The target is the toxin CcdB from Alphaproteobacteria.

Target sequence: MAKGDVYRLPDGGLAIDVQSDVIDGFGTRLVIPLVGPGAINRPLPRLMPLLTVSLYDGSSEQLVLATPLMAAVPVKPLGRPVAALDQEHWGISAAIDMLLTGC

Starting binder: HNGSFEVVQFEPKRVGEYEAIPMLARMLGLVTLATLVVRGDDLIAYVKATIKTAEEALEELAEEIREQVKDPSIRKAAEAGLRIIEENV

Structure prediction before any mutation:
């Protein structure tokens, strides 16, 4: 598992791994939920950007990064990733920076 | 039980010059509660708690607001966000 990997959680949702690849050996990973735009009625575009998620099965979804709801979740149930968001890394990094620094 | 995935942003509430934006996620049996305090598009404050139940998360969020938000006007907005979450969980 690596930073930028997207998982379909056993409870049905999508989440992206945002934990640094330098940090390893923990039983948890820091993730942010990815949700349909209808779930977020005041998205703050820089904090909660709309991302294009190209799943490995060939489908594509437009999902909001719900950055304020970042949480550490257990590694064991994560399984294999369903996408990787290499093309969105700048937007994701900017959103996390805004949350942590206010900028 | 704890198997449902849920993300909700509750209706924002204006408190003085600020807007409180309360949010909740349920992921893998964990409940994350957050309230943002914004002024326009500027993030002024962010307080979060993640725990096993919504009741425990509400208690932790209230404590975090008291500990981390010192400005009385910003604290009042954050507490309004907490009250919205309380009313909906």
């Amino acid at each position: 598992m690596a930073k930028g990997d997207v998982y379909r959680l056993p409870d049905g949702g999508l989440a992206i791994d945002v934990q640094s690849d330098v940090i390893d050996g923990f039983g948890t990973r820091l993730v942010i939920p990815l949700v349909g735009p209808g779930a977020i009625n005041r998205p703050l575009p820089r904090l909660m950007p709309l991302l294009t998620v190209s799943l490995y099965d060939g489908s594509s979804e437009q999902l909001v990064l719900a950055t304020p709801l970042m949480a550490a979740v257990p590694v064991k149930p994560l399984g294999r990733p369903v996408a990787a968001l290499d093309q969105e890394h700048w937007g994701i990094s900017a959103a996390i920076d805004m949350l942590l620094t206010g900028c | 039980h704890n198997g449902s995935f849920e993300v909700v942003q509750f209706e924002p509430k204006r408190v003085g010059e600020y807007e409180a934006i309360p949010m909740l996620a349920r992921m893998l049996g964990l409940v994350t509660l957050a309230t943002l305090v914004v002024r326009g598009d500027d993030l002024i404050a962010y307080v979060k708690a993640t725990i096993k139940t919504a009741e425990e998360a509400l208690e932790e969020l209230a404590e975090e607001i008291r500990e981390q938000v010192k400005d009385p006007s910003i604290r009042k907005a954050a507490e309004a966000g907490l009250r919205i979450i309380e009313e909906n969980v």

All structures and binding effects described here come from computation, not measurement.

Q: The binder's Ala25 rests against the target's Leu69. What happens with glycine in place of Ala25?

A: Predicted binding is essentially unchanged, so the starting design remains the baseline. Gly25 only grazes Leu69, which the binder's Val7 now reaches, and hydrogen bonds to the target's Ala39 and Asn41 disappear elsewhere. The alanine methyl seems dispensable.

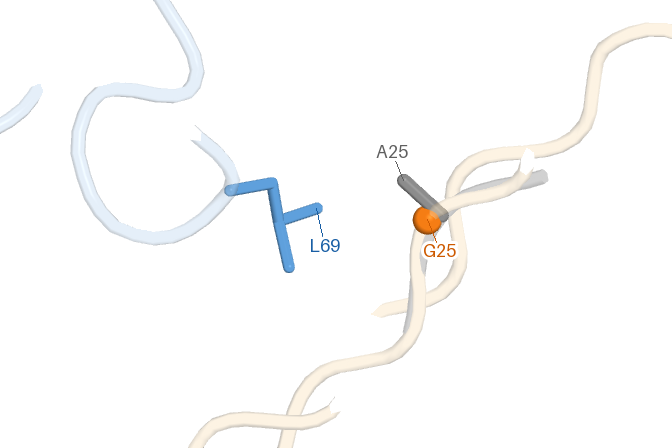
Glycine in place of Ala25 near Leu69, with the old side chain gray, the new one orange and target residues blue. Here and below, any dashes link polar atoms that lie close in one sampled model; the text goes by what most predictions agree on, which may be fewer bonds.

Q: Glu64, on a binder helix, has no steady contact with the target. What does arginine in place of Glu64 do?

A: It brings a predicted gain, and this mutant becomes the baseline. Arg64 makes no lasting contact either, while the binder's Glu11 and Leu36 lose touch with the target's Asn41 and Leu47, respectively. The contacts do not explain the gain.

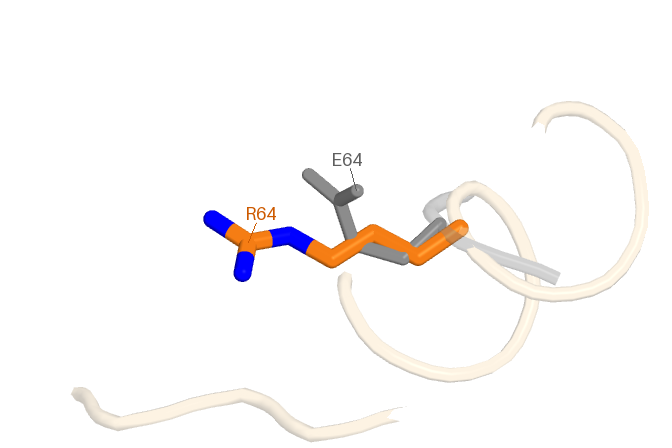
Arginine in place of Glu64, with no target residue close enough to draw.

Q: The binder's strand residue Lys48 hydrogen-bonds to the backbone of the target's Met70. How does glutamine in place of Lys48 fare?

A: This mutant is predicted to bind worse and is dropped. Gln48 bonds to the target backbone at both Pro68 and Met70, and the binder's Ala34 and Leu36 gain packing. Lysine's charge or reach may matter more than these added contacts.

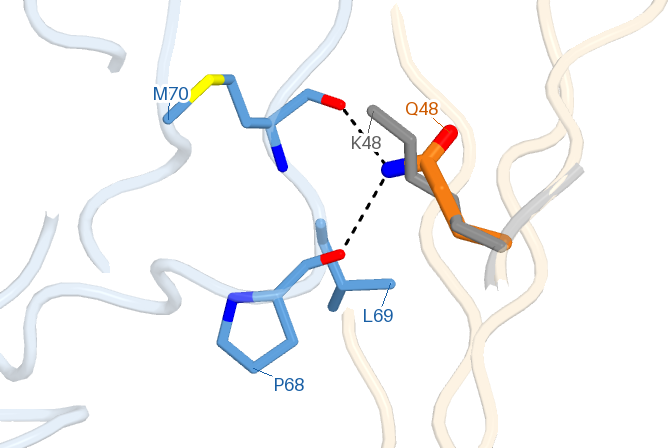
Glutamine in place of Lys48, beside the target's Pro68, Leu69 and Met70.

Q: Back at the binder strand facing the target's Leu69, what about serine in place of Ala25?

A: Predicted binding stays about level, and alanine is retained. Ser25 packs on Leu69 as before. Together with the glycine mutant, this suggests that small residues are interchangeable here.

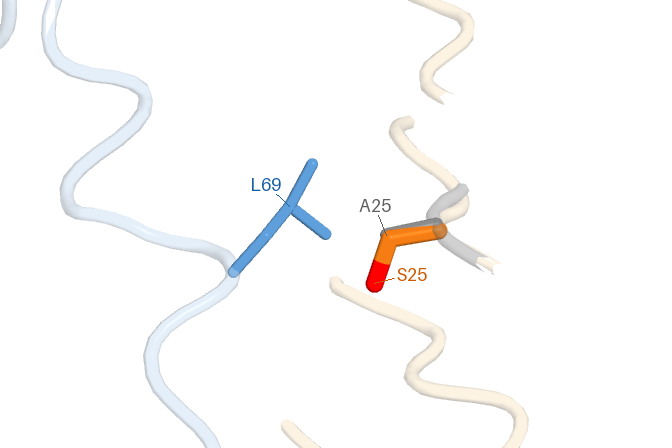
Serine in place of Ala25, next to the target's Leu69.

Q: In the baseline, the binder's Leu43 packs on Leu99 and Cys103 at the target's C-terminal end. What follows from tyrosine in place of Leu43?

A: Predicted binding is reduced, so leucine stays. Tyr43 packs on the target's Met98, Leu99 and Gly102 and bonds to the Leu99 backbone, but the binder's Gln9 loses its bond to the target's Asn41 backbone. The larger ring may shift how the binder sits.

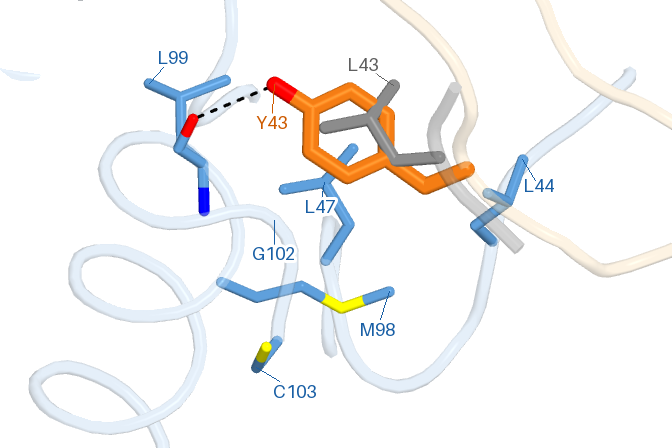
Tyrosine in place of Leu43, with target residues including Met98, Leu99, Gly102 and Cys103.

Q: Asp41, in a binder loop, forms a salt bridge with the target's Arg42. What is the effect of glutamine in place of Asp41?

A: The predicted loss is large, and the mutation is discarded. The mutant cannot be placed on the target with confidence, so its contacts are unknown. A neutral amide cannot form the salt bridge, which probably helps hold the binder in position.

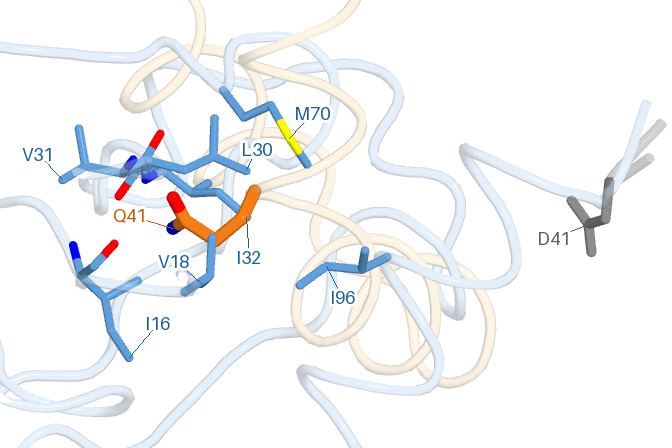
Glutamine in place of Asp41, laid onto the baseline's pose, with target residues including Val18, Val31 and Met70.

Q: The binder's Lys70 lies in a loop with no persistent target contact. Does serine in place of Lys70 matter?

A: Predicted binding is improved, and Ser70 joins Arg64 in the new baseline. Serine has no steady partner on the target either. An effect on the binder's own loop is possible, but the contacts offer no explanation.

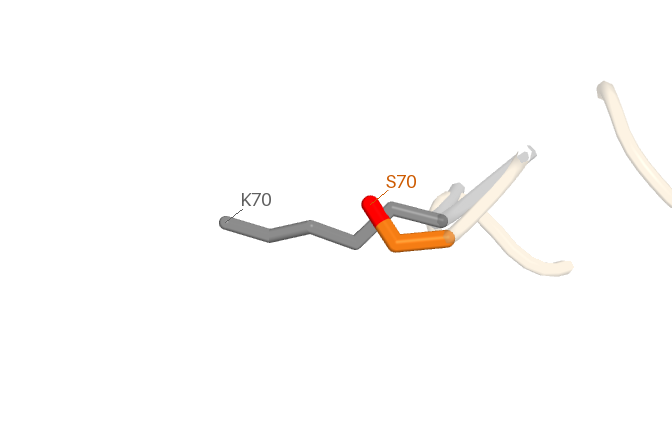
Serine in place of Lys70, with no target residue within drawing range.

Q: Thr50, on a binder strand, only brushes the target's Met70 and Ala71. What happens with tyrosine in place of Thr50?

A: The mutant is far inferior by the score and is set aside. Tyr50 packs on Ala71 and bonds to the target's Ala72 backbone, so its contacts alone would not suggest a loss. Perhaps the ring is awkward to accommodate, or threonine better supports the strand.

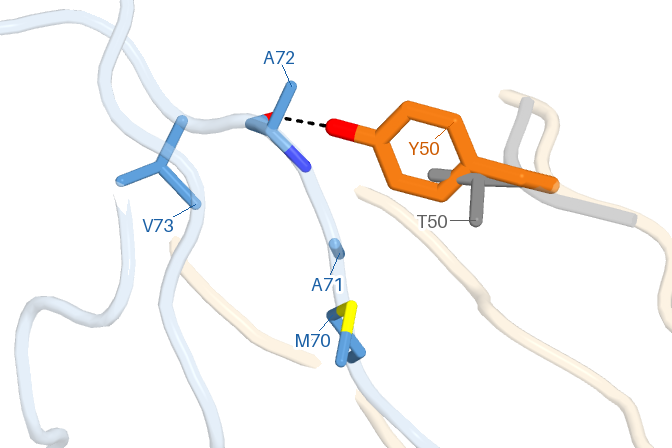
Tyrosine in place of Thr50, by the target's Met70, Ala71, Ala72 and Val73.

Q: The binder's Met27 packs against the target's Leu9, Val31 and Pro33. How does histidine in place of Met27 compare?

A: It gives a predicted loss, and methionine is kept. His27 merely skims Leu9 and nearby target residues, and a backbone hydrogen bond between the binder's Phe5 and the target's Asp11 disappears. A rigid, polar ring probably fits this nonpolar patch less well than a flexible, greasy chain.

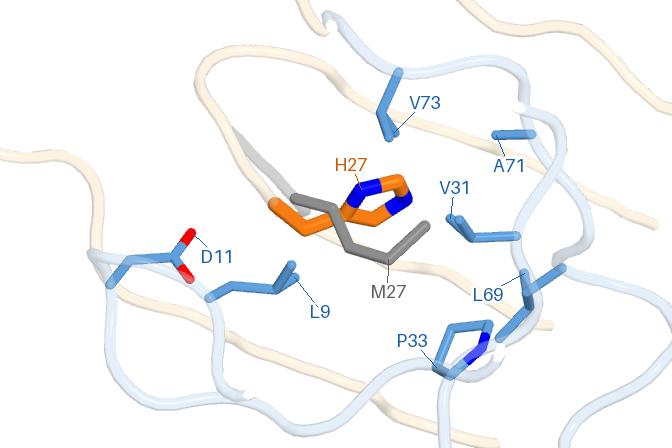
Histidine in place of Met27, with target residues including Leu9, Asp11, Val31 and Pro33.

Q: The binder's Gln9 packs on the target's Ile40 and Arg42 and bonds to the backbone of Asn41 and Arg42. What about aspartate in place of Gln9?

A: Predicted binding is sharply reduced, and the baseline stands. Asp9 keeps those hydrogen bonds but packs on Asn41 instead of Arg42. The binder also loses Pro12's packing and Asp41's salt bridge with that arginine, plus Phe5's backbone bond. The shorter side chain may disturb the arrangement around Arg42.

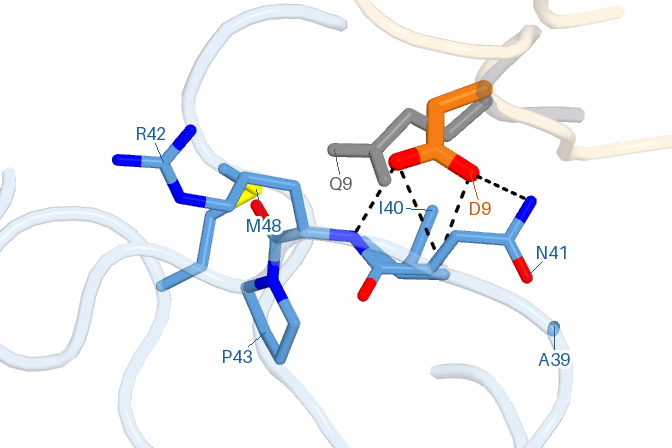
Aspartate in place of Gln9, beside the target's Ile40, Asn41 and Arg42.

Q: The binder's Ala25 still lies against the target's Leu69. What does glutamine in place of Ala25 do?

A: This mutant is predicted to bind much worse and is not kept. Gln25 packs on the target's Pro33 and Leu69 and bonds to the Leu69 backbone, but the binder's Met27 loses Pro33 and its Phe5 loses Leu9. Since glycine and serine are tolerated, the likely problem is a larger side chain crowding its neighbors.

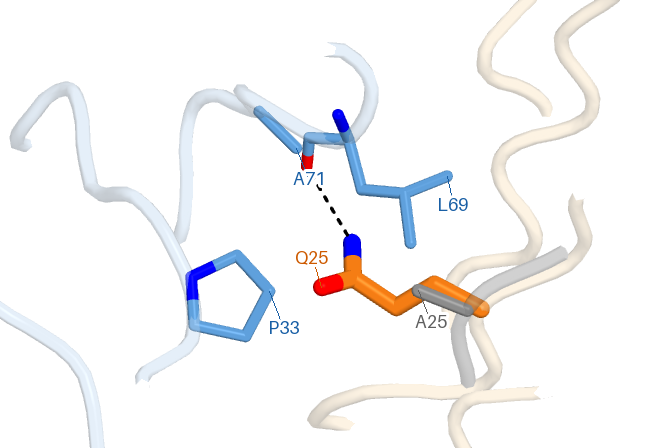
Glutamine in place of Ala25, among the target's Pro33, Leu69 and Ala71.

Q: Ile44, on a binder strand, makes glancing contact with the target's Gly102. What comes of methionine in place of Ile44?

A: Predicted binding hardly moves, and isoleucine stays. Met44 has no steady target contact, which suggests that the light touch on Gly102 contributes little.

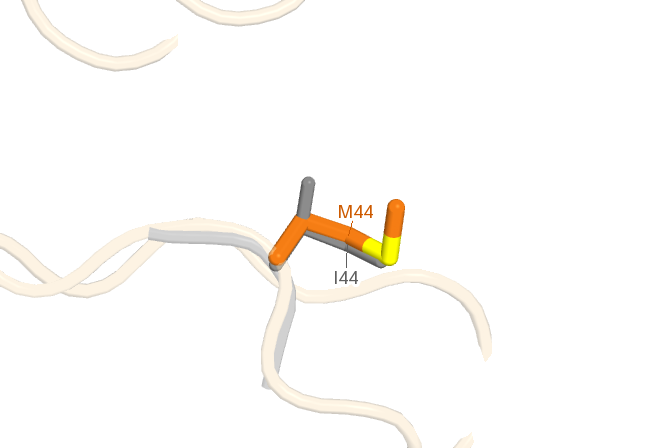
Methionine in place of Ile44, with no target residue near enough to show.

Q: The binder's strand residue Ile21 packs on the target's Arg42. What is the result of arginine in place of Ile21?

A: The result is a large predicted loss, so Ile21 remains. Arg21 bonds to the backbone of Arg42 but brings a like charge close to it. The binder's Gln9 and Pro12 both lose their contacts with Arg42, plausibly because repulsion pushes it away.

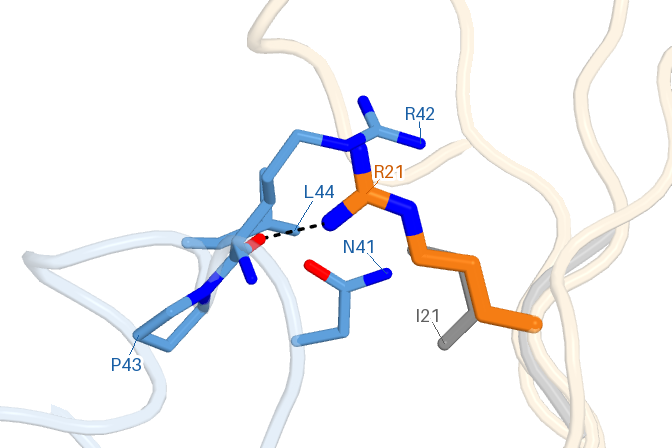
Arginine in place of Ile21, near the target's Asn41, Arg42, Pro43 and Leu44.

Q: From a binder loop, Leu28 packs on the target's Leu9, Pro10, Val73 and Pro77, while its backbone bonds to Asp11. How does isoleucine in place of Leu28 perform?

A: Predicted binding falls steeply, and the mutant is dropped. Ile28 keeps the other contacts but misses Pro77, and the binder's Phe5 loses its backbone bond to Asp11. Branching next to the backbone may limit the side chain's reach or strain the loop.

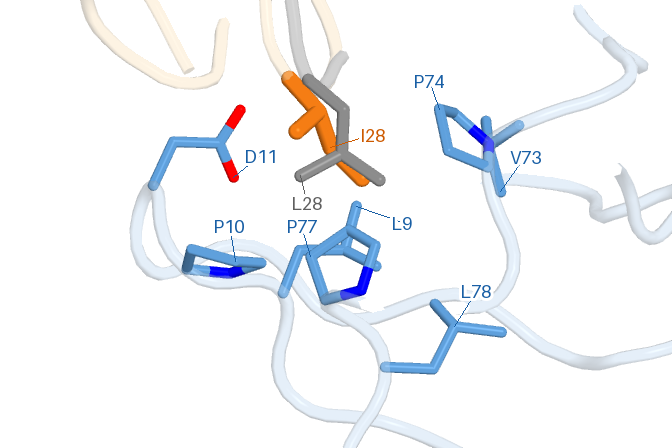
Isoleucine in place of Leu28, with target residues including Leu9, Pro10, Val73 and Pro77.

Q: Nearby, the binder's strand residue Leu30 packs on the target's Val73. What about isoleucine in place of Leu30?

A: The mutant is inferior by the score, so leucine is retained. Ile30 still packs on Val73, but the binder's Leu43 loses the target's Leu99. A change of shape might tilt the sheet, though the local contacts reveal no cause.

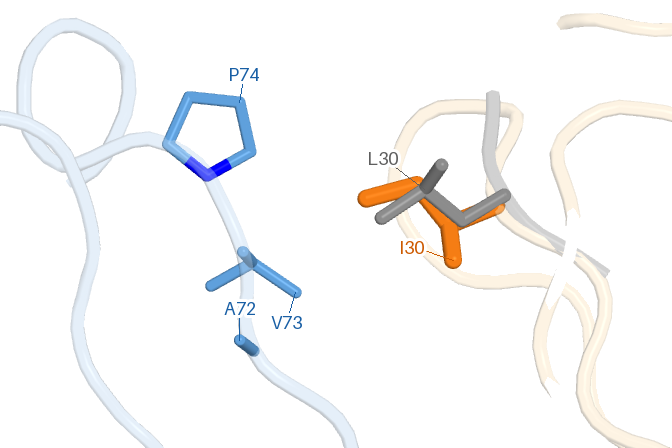
Isoleucine in place of Leu30, beside the target's Ala72, Val73 and Pro74.

Q: Return to the binder loop that forms a salt bridge with the target's Arg42. What happens with lysine in place of Asp41?

A: Predicted binding is greatly reduced, and aspartate stays. As with glutamine, no reliable bound arrangement emerges. Lysine could repel Arg42, but since a neutral replacement also fares badly, losing the aspartate is probably explanation enough.

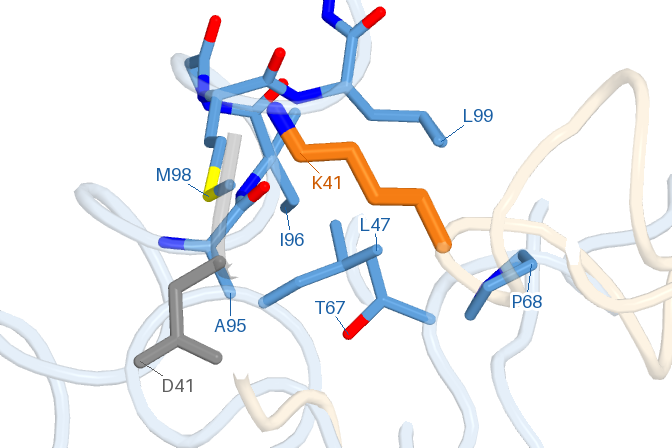
Lysine in place of Asp41, laid onto the baseline's pose, with target residues including Leu47, Pro68 and Leu99.

Q: The binder's Gln9 both packs and hydrogen-bonds along the target's Ile40 to Arg42 loop. How does serine in place of Gln9 fare?

A: It is predicted to bind far worse and is discarded. Ser9 bonds to the target's Ala39 and Asn41, and the binder's Phe10 gains a backbone bond to Asn41, but neither Ser9 nor the binder's Pro12 packs on Arg42. Aspartate loses that packing too, so glutamine's length seems important.

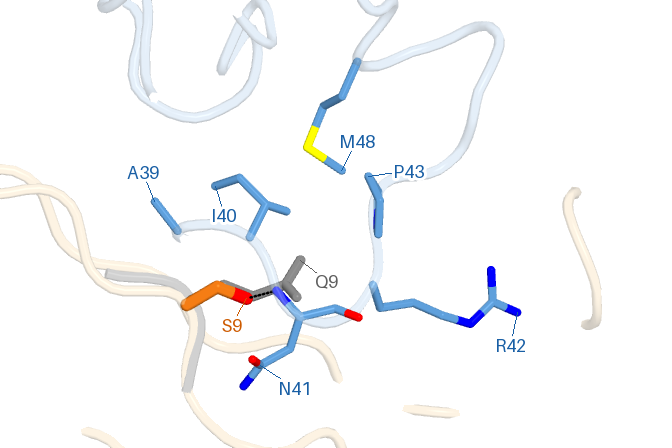
Serine in place of Gln9, alongside the target's Ala39, Ile40, Asn41 and Arg42.

Q: The binder's Leu28 spans the target's Leu9, Pro10, Val73 and Pro77. What is the effect of valine in place of Leu28?

A: A large predicted loss follows, and the baseline holds. As with isoleucine, contact with Pro77 disappears, along with the backbone bond from the binder's Phe5 to the target's Asp11. Both replacements branch at the beta carbon, suggesting that this site needs leucine's shape as well as its nonpolar character.

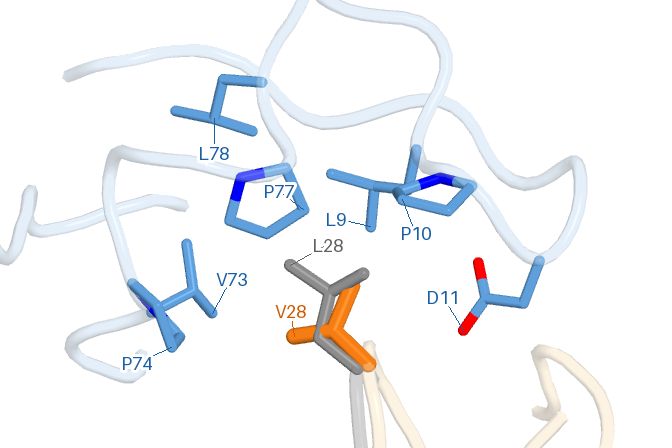
Valine in place of Leu28, with target residues including Leu9, Pro10, Val73 and Pro77.

Q: Ala45, on a binder strand, just grazes the target's Gly102. What does serine in place of Ala45 do?

A: Predicted binding is much reduced, and alanine is kept. Ser45 has no steady target contact, but losing so faint a touch hardly explains the drop. The hydroxyl may disturb the binder's own packing.

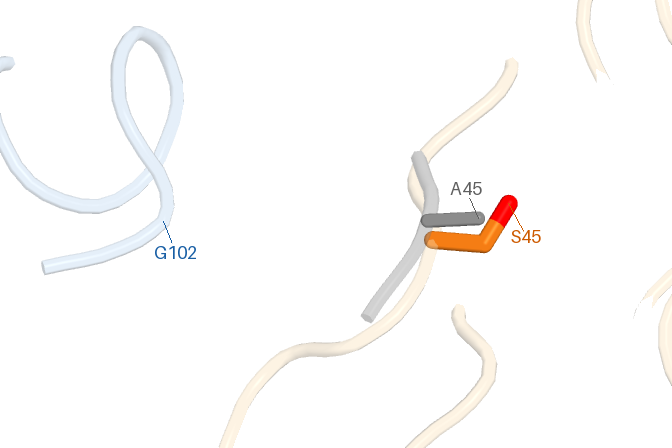
Serine in place of Ala45, near the target's Gly102.

The best design overall carries arginine in place of Glu64 and serine in place of Lys70. It is predicted to bind far better than the start, with a confidently modelled interface, although neither new residue steadily touches the target.

Final binder: HNGSFEVVQFEPKRVGEYEAIPMLARMLGLVTLATLVVRGDDLIAYVKATIKTAEEALEELAERIREQVSDPSIRKAAEAGLRIIEENV

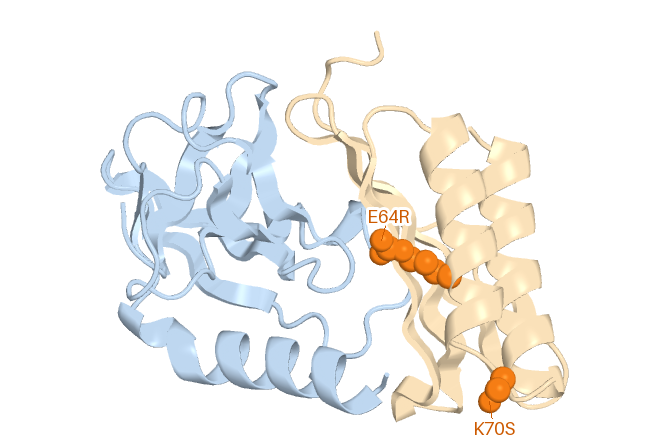
The final complex, with the target pale blue, the binder pale orange and the side chains that differ from the start as orange spheres.

So what does CcdB want from a binder? Around its Arg42, the predictions favor an acidic partner at binder position 41, glutamine at 9 for both packing and backbone bonds, and nonpolar isoleucine at 21. The binder's Pro12 and Glu19 also engage this arginine in the model, but are untested.

Against the target's nonpolar surface around Leu9, Pro33 and Val73, the predictions favor methionine at binder position 27 and leucine at 28 and 30, supported by the untested Phe5 and Val7. Binder position 25 suits a small residue facing the target's Leu69, position 48 prefers lysine to glutamine for the Met70 backbone, and position 43 prefers leucine to tyrosine against Leu99.

The predictions argue against placing positive charge beside the target's Arg42 or shortening the binder's Gln9. They also disfavor beta-branched residues at binder positions 28 and 30, bulk at 25 and 50, and serine at 45. Added hydrogen bonds repeatedly accompany predicted losses, so the favored course is to preserve the existing fit and explore positions away from the interface, where both predicted gains arise.